# Antibody mutations at the CsdE interface

The target is the sulfur acceptor protein CsdE: MPAALDELVEELRDADRQERIELLIDLANDLPPLPDRLSHHKDEAHRVPECQSPVFLFLEREGPKVRIFAEVPPEAPTVRGFVCLLVQGLDGATAAEILDVPNDLIQRTGMAELLGMQRASGLAGVLRRLKLMVARAESDDPASN

The starting antibody Fv, numbered sequentially along each chain: VH: QVQLQESGPGLVKPSETLSLTCTVSGFSVSDYDWHWVRQAPGKGLEWLGVILIIGKTIYNTPFTSRLTISVDTSKNQFSLKLSSVTAADTAVYYCARIDTSGFAHWGQGTLVTVSS VL: EIVLTQSPDFQSVTPKEKVTITCRASQSVEKYLHWYQQKPDQSPKLLIKHASQSVSGIPSRFSGSGSGTDFTLTINSLEAEDAATYYCQQLQKMPFTFGQGTKLEIK

This is the structural model for those sequences.
């Protein structure tokens, strides 16, 4: 797991309930907007269908590194915070590092205690979608773009 | 079919606490963010605040010291308490679910008059 | 706080005319703006989500456009039942805010 993600996970895990909530909201406020070059390409291929909210993910390569961009509506701060956790923790990592992220990441952060089973399952879908997009890009499948 | 229904006293005395409940049908109150909005007679809409599914409340700035939004999962309800009311708090109060995936869902509204 | 200013405040219109209502934000809200219709003694009804996205069950004569700070709601062929007050709402940043409203009356 990349060091940046590991540090964020430890901070959330070690926080109490109120601190964890505040950290999640702070993360939601820190999600950068999409670069202009991507804002016109929000389509079904970039949408995360596991989320009720219209979450969009984009990957770009910089040599061995993967750049990750996302858009989450501001009216959905819980989803936005978790997506920002993934972006801050994984942007600039290698594909192998991203694919090595544990599937139980939400449980490791303690966020599952804040969420019901339905919401925790939907957010796990964001991670699963990201890993799928990375895996497709590694196989040099142009359709994954 | 989703329905939101406000209930509570229609008359509240100045300096007392306005207390309203929204009963949710069709969805679990635990699965969504829930909003309160009000409208003074003849005036526009004013957003009061939200309770997020994670339990965080966010209030409009003028109300941060007076407003409490809470959830009662056993009754599938969420509620509003507004303390120290004045005549300026006379309004129709709406509960709402505003989300990004589809329709905003509003209750029918309930008029609360603040008068001695 | 993001202030939304609608124009006009009031308009008296004839059926079948095209009506435009504008909403200007004090800072960018990107596309995170909704339009609502409110008839007397009724709750608001969502017409347009995220500036221009259609809402199921809303007549196609209603459309929205704009992004950033300038937004327009268009009613392409006004019907008598469209007499109502219309509000914009920004959802870019809490506290969410509404425009002051535009009242349409039928001549």

All structures and outcomes here are computed predictions, untested by experiment.

## Heavy S30R/T100D

Could heavy S30R/T100D weaken the interaction with the target?

Unlikely; it is predicted to strengthen it. Heavy Ser30 has no steady contact, whereas the longer Arg30 hydrogen-bonds to the backbone of target Leu115 and rests against Gly116. Heavy Asp100 keeps threonine's contacts with target Pro54, Pro73 and Glu75, but puts a negative charge near that glutamate. Neither mutation is tested alone, so neither gets sole credit. This variant becomes the reference, the best design so far and the basis for further mutations.

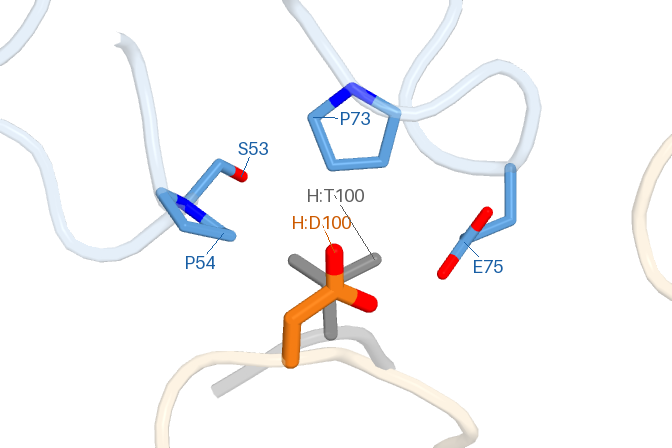
Heavy T100D, with the old side chain gray, the new one orange, and target Ser53, Pro54, Pro73 and Glu75 blue. The close-ups each come from a single predicted structure, whose polar contacts are dashed; the text counts only contacts that most of the models share.

## Heavy Y32D

Say we put heavy Y32D into the binder. Gain, loss, or no real change in binding?

A large predicted loss. Heavy Tyr32 lies against target Gln52 and hydrogen-bonds to it. Aspartate probably lacks the reach and surface to do the same, though the variant cannot be placed reliably. Tyrosine stays.

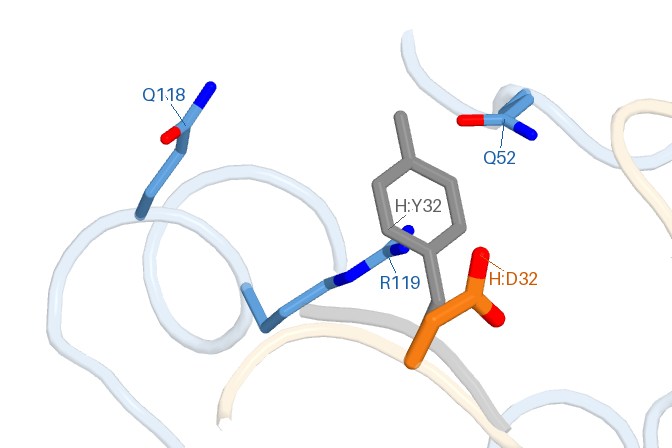
Heavy Y32D beside target Gln52, Gln118 and Arg119.

## Heavy Y32L

Does heavy Y32L weaken the interaction between binder and target?

Yes, the modelled interaction weakens, and the reference stands. The structure is again uncertain. Leucine costs less than aspartate, perhaps because it offers target Gln52 some packing surface, even without tyrosine's hydrogen bond.

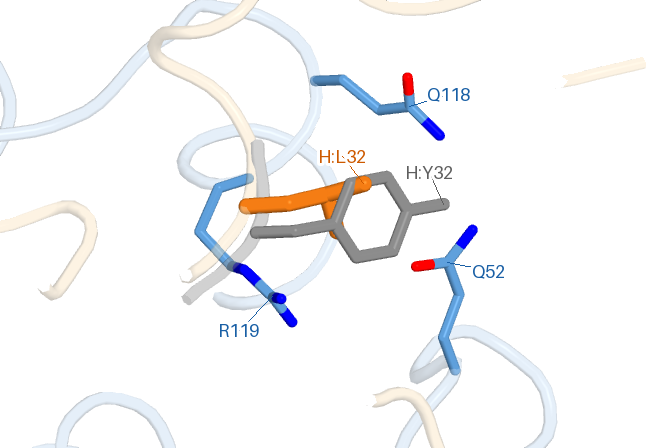
Heavy Y32L with target Gln52, Gln118 and Arg119.

## Light L91N

Does light L91N make this a better binder?

No, it is predicted to be far worse. Light Leu91 sits against target Glu75, while the asparagine variant has no dependable structure. A polar group of similar size may be hard to satisfy here. Leucine is kept.

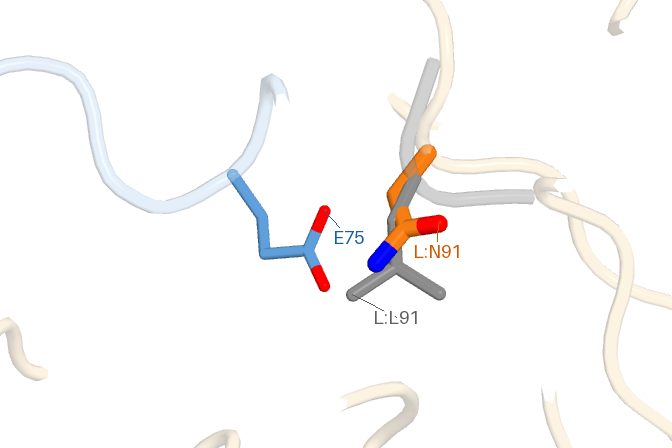
Light L91N near target Glu75.

## Light L91A

Could light L91A weaken the interaction with the target?

Unlikely; it is expected to strengthen it greatly. Light Ala91 still touches target Glu75, which gains packing from heavy Ile98 and hydrogen bonds from light His34 and the heavy Gly102 backbone. Meanwhile, heavy Tyr32 loses its packing against target Gln52, and heavy Asp100 leaves target Pro54 and Pro73. The small methyl group apparently lets the glutamate settle between the antibody chains. This is the new reference.

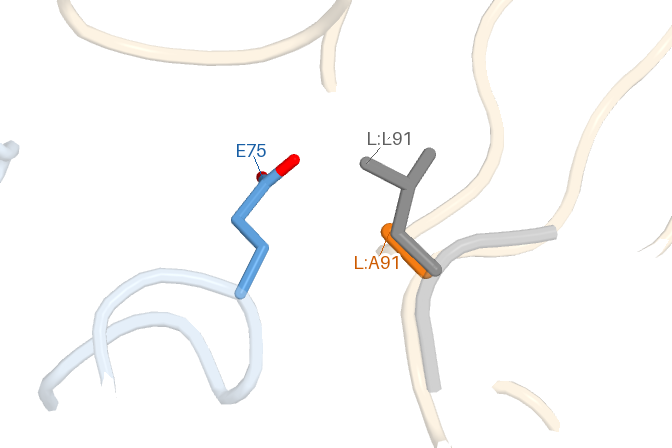
Light L91A beside target Glu75.

## Light A91H

Say we introduce light A91H. Gain, loss, or no real change?

A large computed loss. Light His91 keeps alanine's contact with target Glu75 and adds a hydrogen bond. However, light His50 loses its own bond to that glutamate, and both it and light Tyr32 part from target Pro73. The ring seems to crowd the site, and alanine stays.

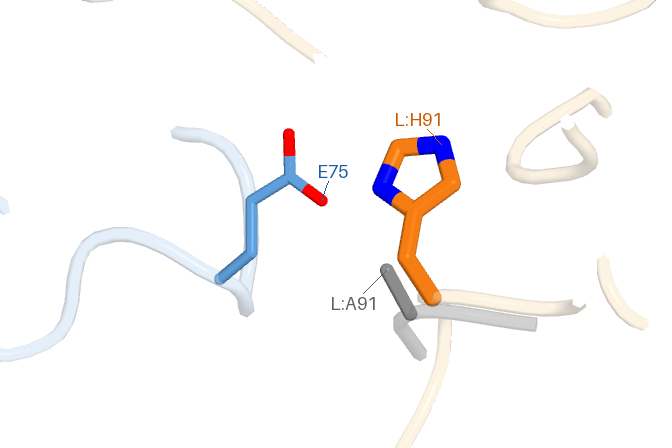
Light A91H with target Glu75.

## Light F96H

Does light F96H weaken the interaction?

No, the predicted interaction is essentially unaffected. Light Phe96 rests against target Glu75, whereas histidine only grazes it, suggesting that close packing here matters little. The reference keeps phenylalanine.

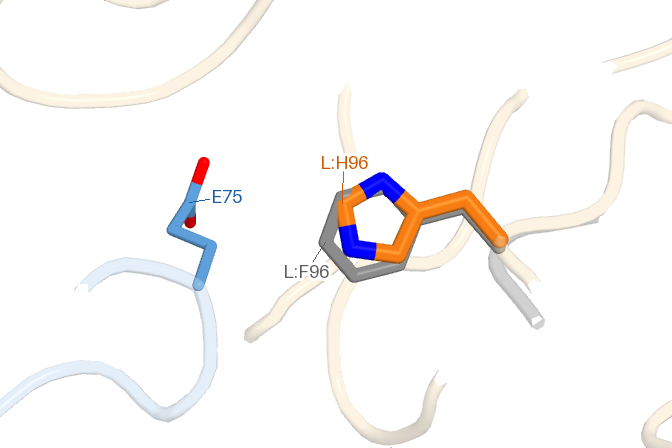
Light F96H near target Glu75.

## Heavy I98L

Does heavy I98L make this a better binder?

No, a worse one by prediction. Both side chains touch target Glu75, so the contacts do not explain the difference. Isoleucine, whose branching may fit better, is retained.

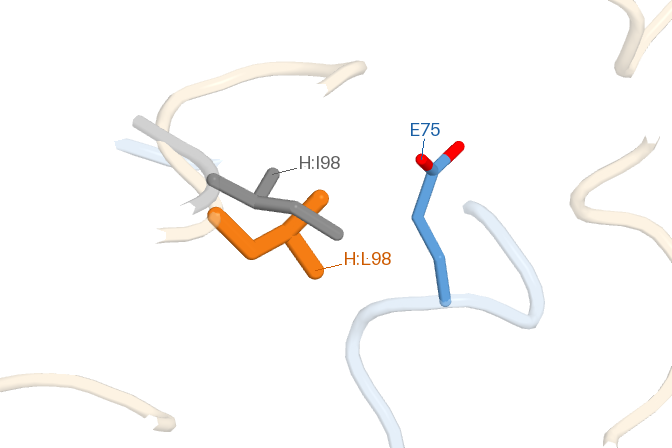
Heavy I98L beside target Glu75.

## Heavy I54L/D100I

Could heavy I54L/D100I weaken the interaction with the target?

Yes, it is predicted to weaken it sharply. In the reference, heavy Ile54 nestles against target Ile21, Ile25, Thr78 and Leu114, a largely hydrophobic helical patch, and heavy Asp100 now touches target Gln52. The variant cannot be modelled with confidence. Altered branching, the loss of a charge, or both could be responsible. Neither mutation is kept.

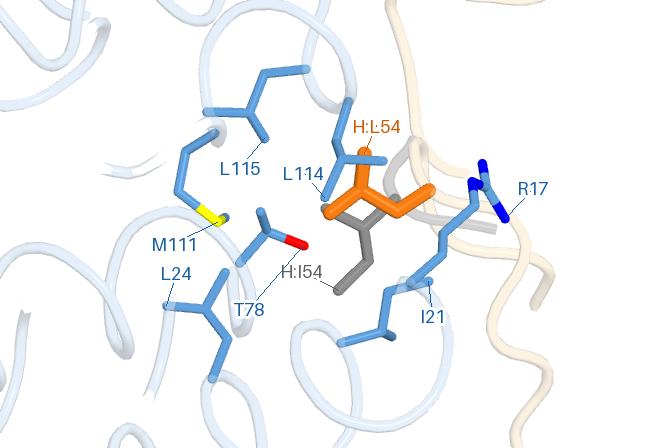
Heavy I54L among target Arg17, Ile21, Leu24, Thr78, Met111, Leu114 and Leu115.

## Heavy L52F

Say we build in heavy L52F. Gain, loss, or no real change?

A steep predicted loss. Heavy Leu52 touches target Pro77, and phenylalanine additionally reaches target Ile25. But heavy Ile54 loses target Thr78 and Leu114, as though the larger ring levers it partly off its patch. The reference is unchanged.

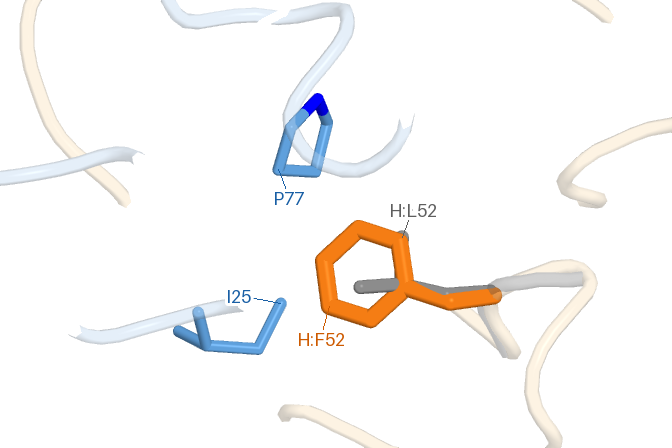
Heavy L52F with target Ile25 and Pro77.

## Heavy D99Y

Does heavy D99Y weaken the interaction?

No, the modelled interaction tightens. Heavy Asp99 only brushes target Gln52 and Ser53, and tyrosine only brushes Gln52, so direct contacts explain little. Elsewhere, heavy Tyr32 regains its packing against target Gln52, and light Lys31 forms a salt bridge with target Glu71, albeit near the like-charged target Lys42. Light His50 loses its hydrogen bond to target Glu75. The benefit may come from a shift across the interface, and Tyr99 joins the reference.

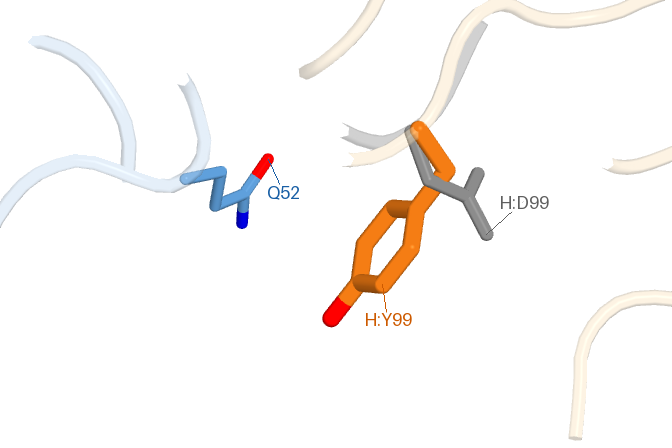
Heavy D99Y near target Gln52.

## Heavy I53V

Does heavy I53V make this a better binder?

Yes, it is predicted to. Valine keeps isoleucine's contacts with target Thr78, Leu115 and Arg119, while heavy Arg30 regains contact with target Gly116. Trimming one carbon may let the loops sit closer. The mutation is carried forward.

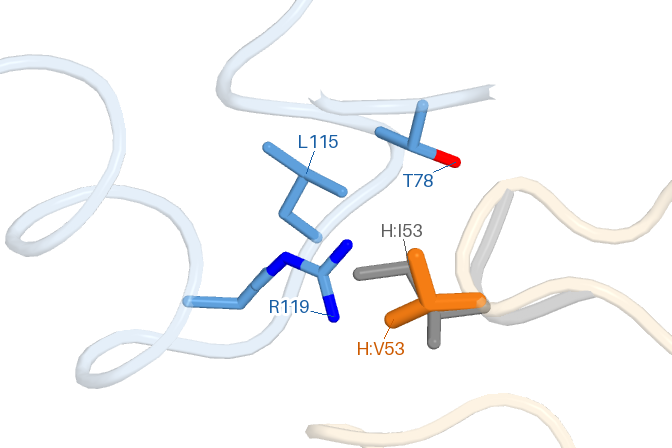
Heavy I53V among target Thr78, Leu115 and Arg119.

## Light A91K

Could light A91K weaken the interaction with the target?

Yes, a severe weakening is predicted. Light Ala91 touches target Glu75, so lysine could in principle form a salt bridge, yet no reliable structure emerges. Space probably matters more here than complementary charge. Alanine remains.

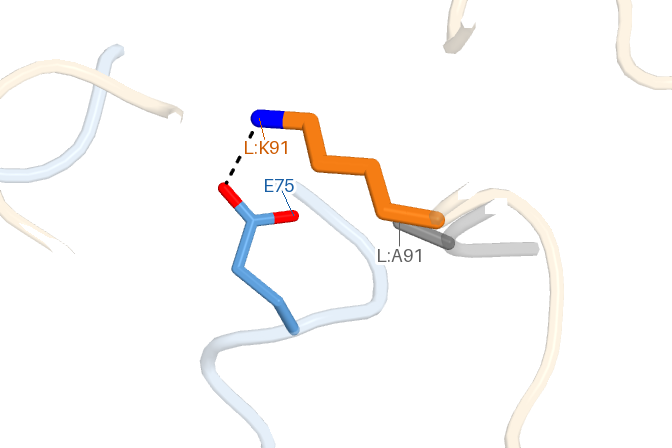
Light A91K beside target Glu75.

## Heavy D33H/K56H

Say we introduce heavy D33H/K56H. Gain, loss, or no real change?

A large predicted loss. Heavy Asp33 skims target Glu75 and Pro77, whereas His33 meets target Thr78. Heavy His56 keeps lysine's contact with target Ile21 and adds Ile25, but gives up the salt bridge to Glu22. Light His50 recovers its hydrogen bond to target Glu75, yet heavy Arg30 loses target Leu115 and Gly116, and heavy Asp31 loses target Gln118. The losses seem to outweigh the additions, though the mutations' effects cannot be separated. Both are discarded.

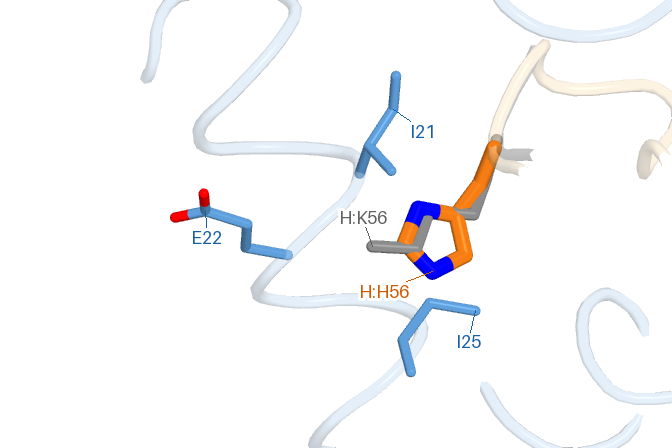
Heavy K56H with target Ile21, Glu22 and Ile25.

## The resulting design

The best design carries heavy S30R/I53V/D99Y/T100D and light L91A. It has a confidently modelled interface and is predicted to be far better than the start.

Its sequence: VH: QVQLQESGPGLVKPSETLSLTCTVSGFSVRDYDWHWVRQAPGKGLEWLGVILVIGKTIYNTPFTSRLTISVDTSKNQFSLKLSSVTAADTAVYYCARIYDSGFAHWGQGTLVTVSS VL: EIVLTQSPDFQSVTPKEKVTITCRASQSVEKYLHWYQQKPDQSPKLLIKHASQSVSGIPSRFSGSGSGTDFTLTINSLEAEDAATYYCQQAQKMPFTFGQGTKLEIK

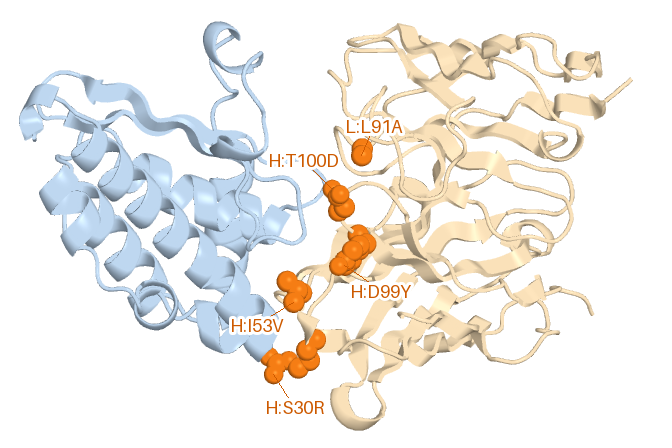
The final complex, with CsdE pale blue, the antibody pale orange, and side chains that differ from the start as orange spheres.

## What does CsdE want from a binder?

The predictions favor room around target Glu75. Small, nonpolar alanine does best at light 91, with heavy Ile98 packing alongside and hydrogen bonds coming from light His34 and the heavy Gly102 backbone.

On the target's helical patch, they favor aliphatic side chains: heavy Leu52, Val53 and Ile54. Heavy Tyr32 suits target Gln52, and heavy Tyr99 seems to help indirectly. Heavy Arg30 and Asp31 hydrogen-bond to the target backbone, while heavy Lys56 and light Lys31 supply salt bridges, though none of these four is tested alone.

The predictions disfavor larger or polar residues at light 91, aspartate or leucine at heavy 32, phenylalanine at heavy 52, leucine at heavy 98, and the heavy pairs I54L/D100I and D33H/K56H. An added contact appears to be a poor trade when the side chain making it displaces its neighbors.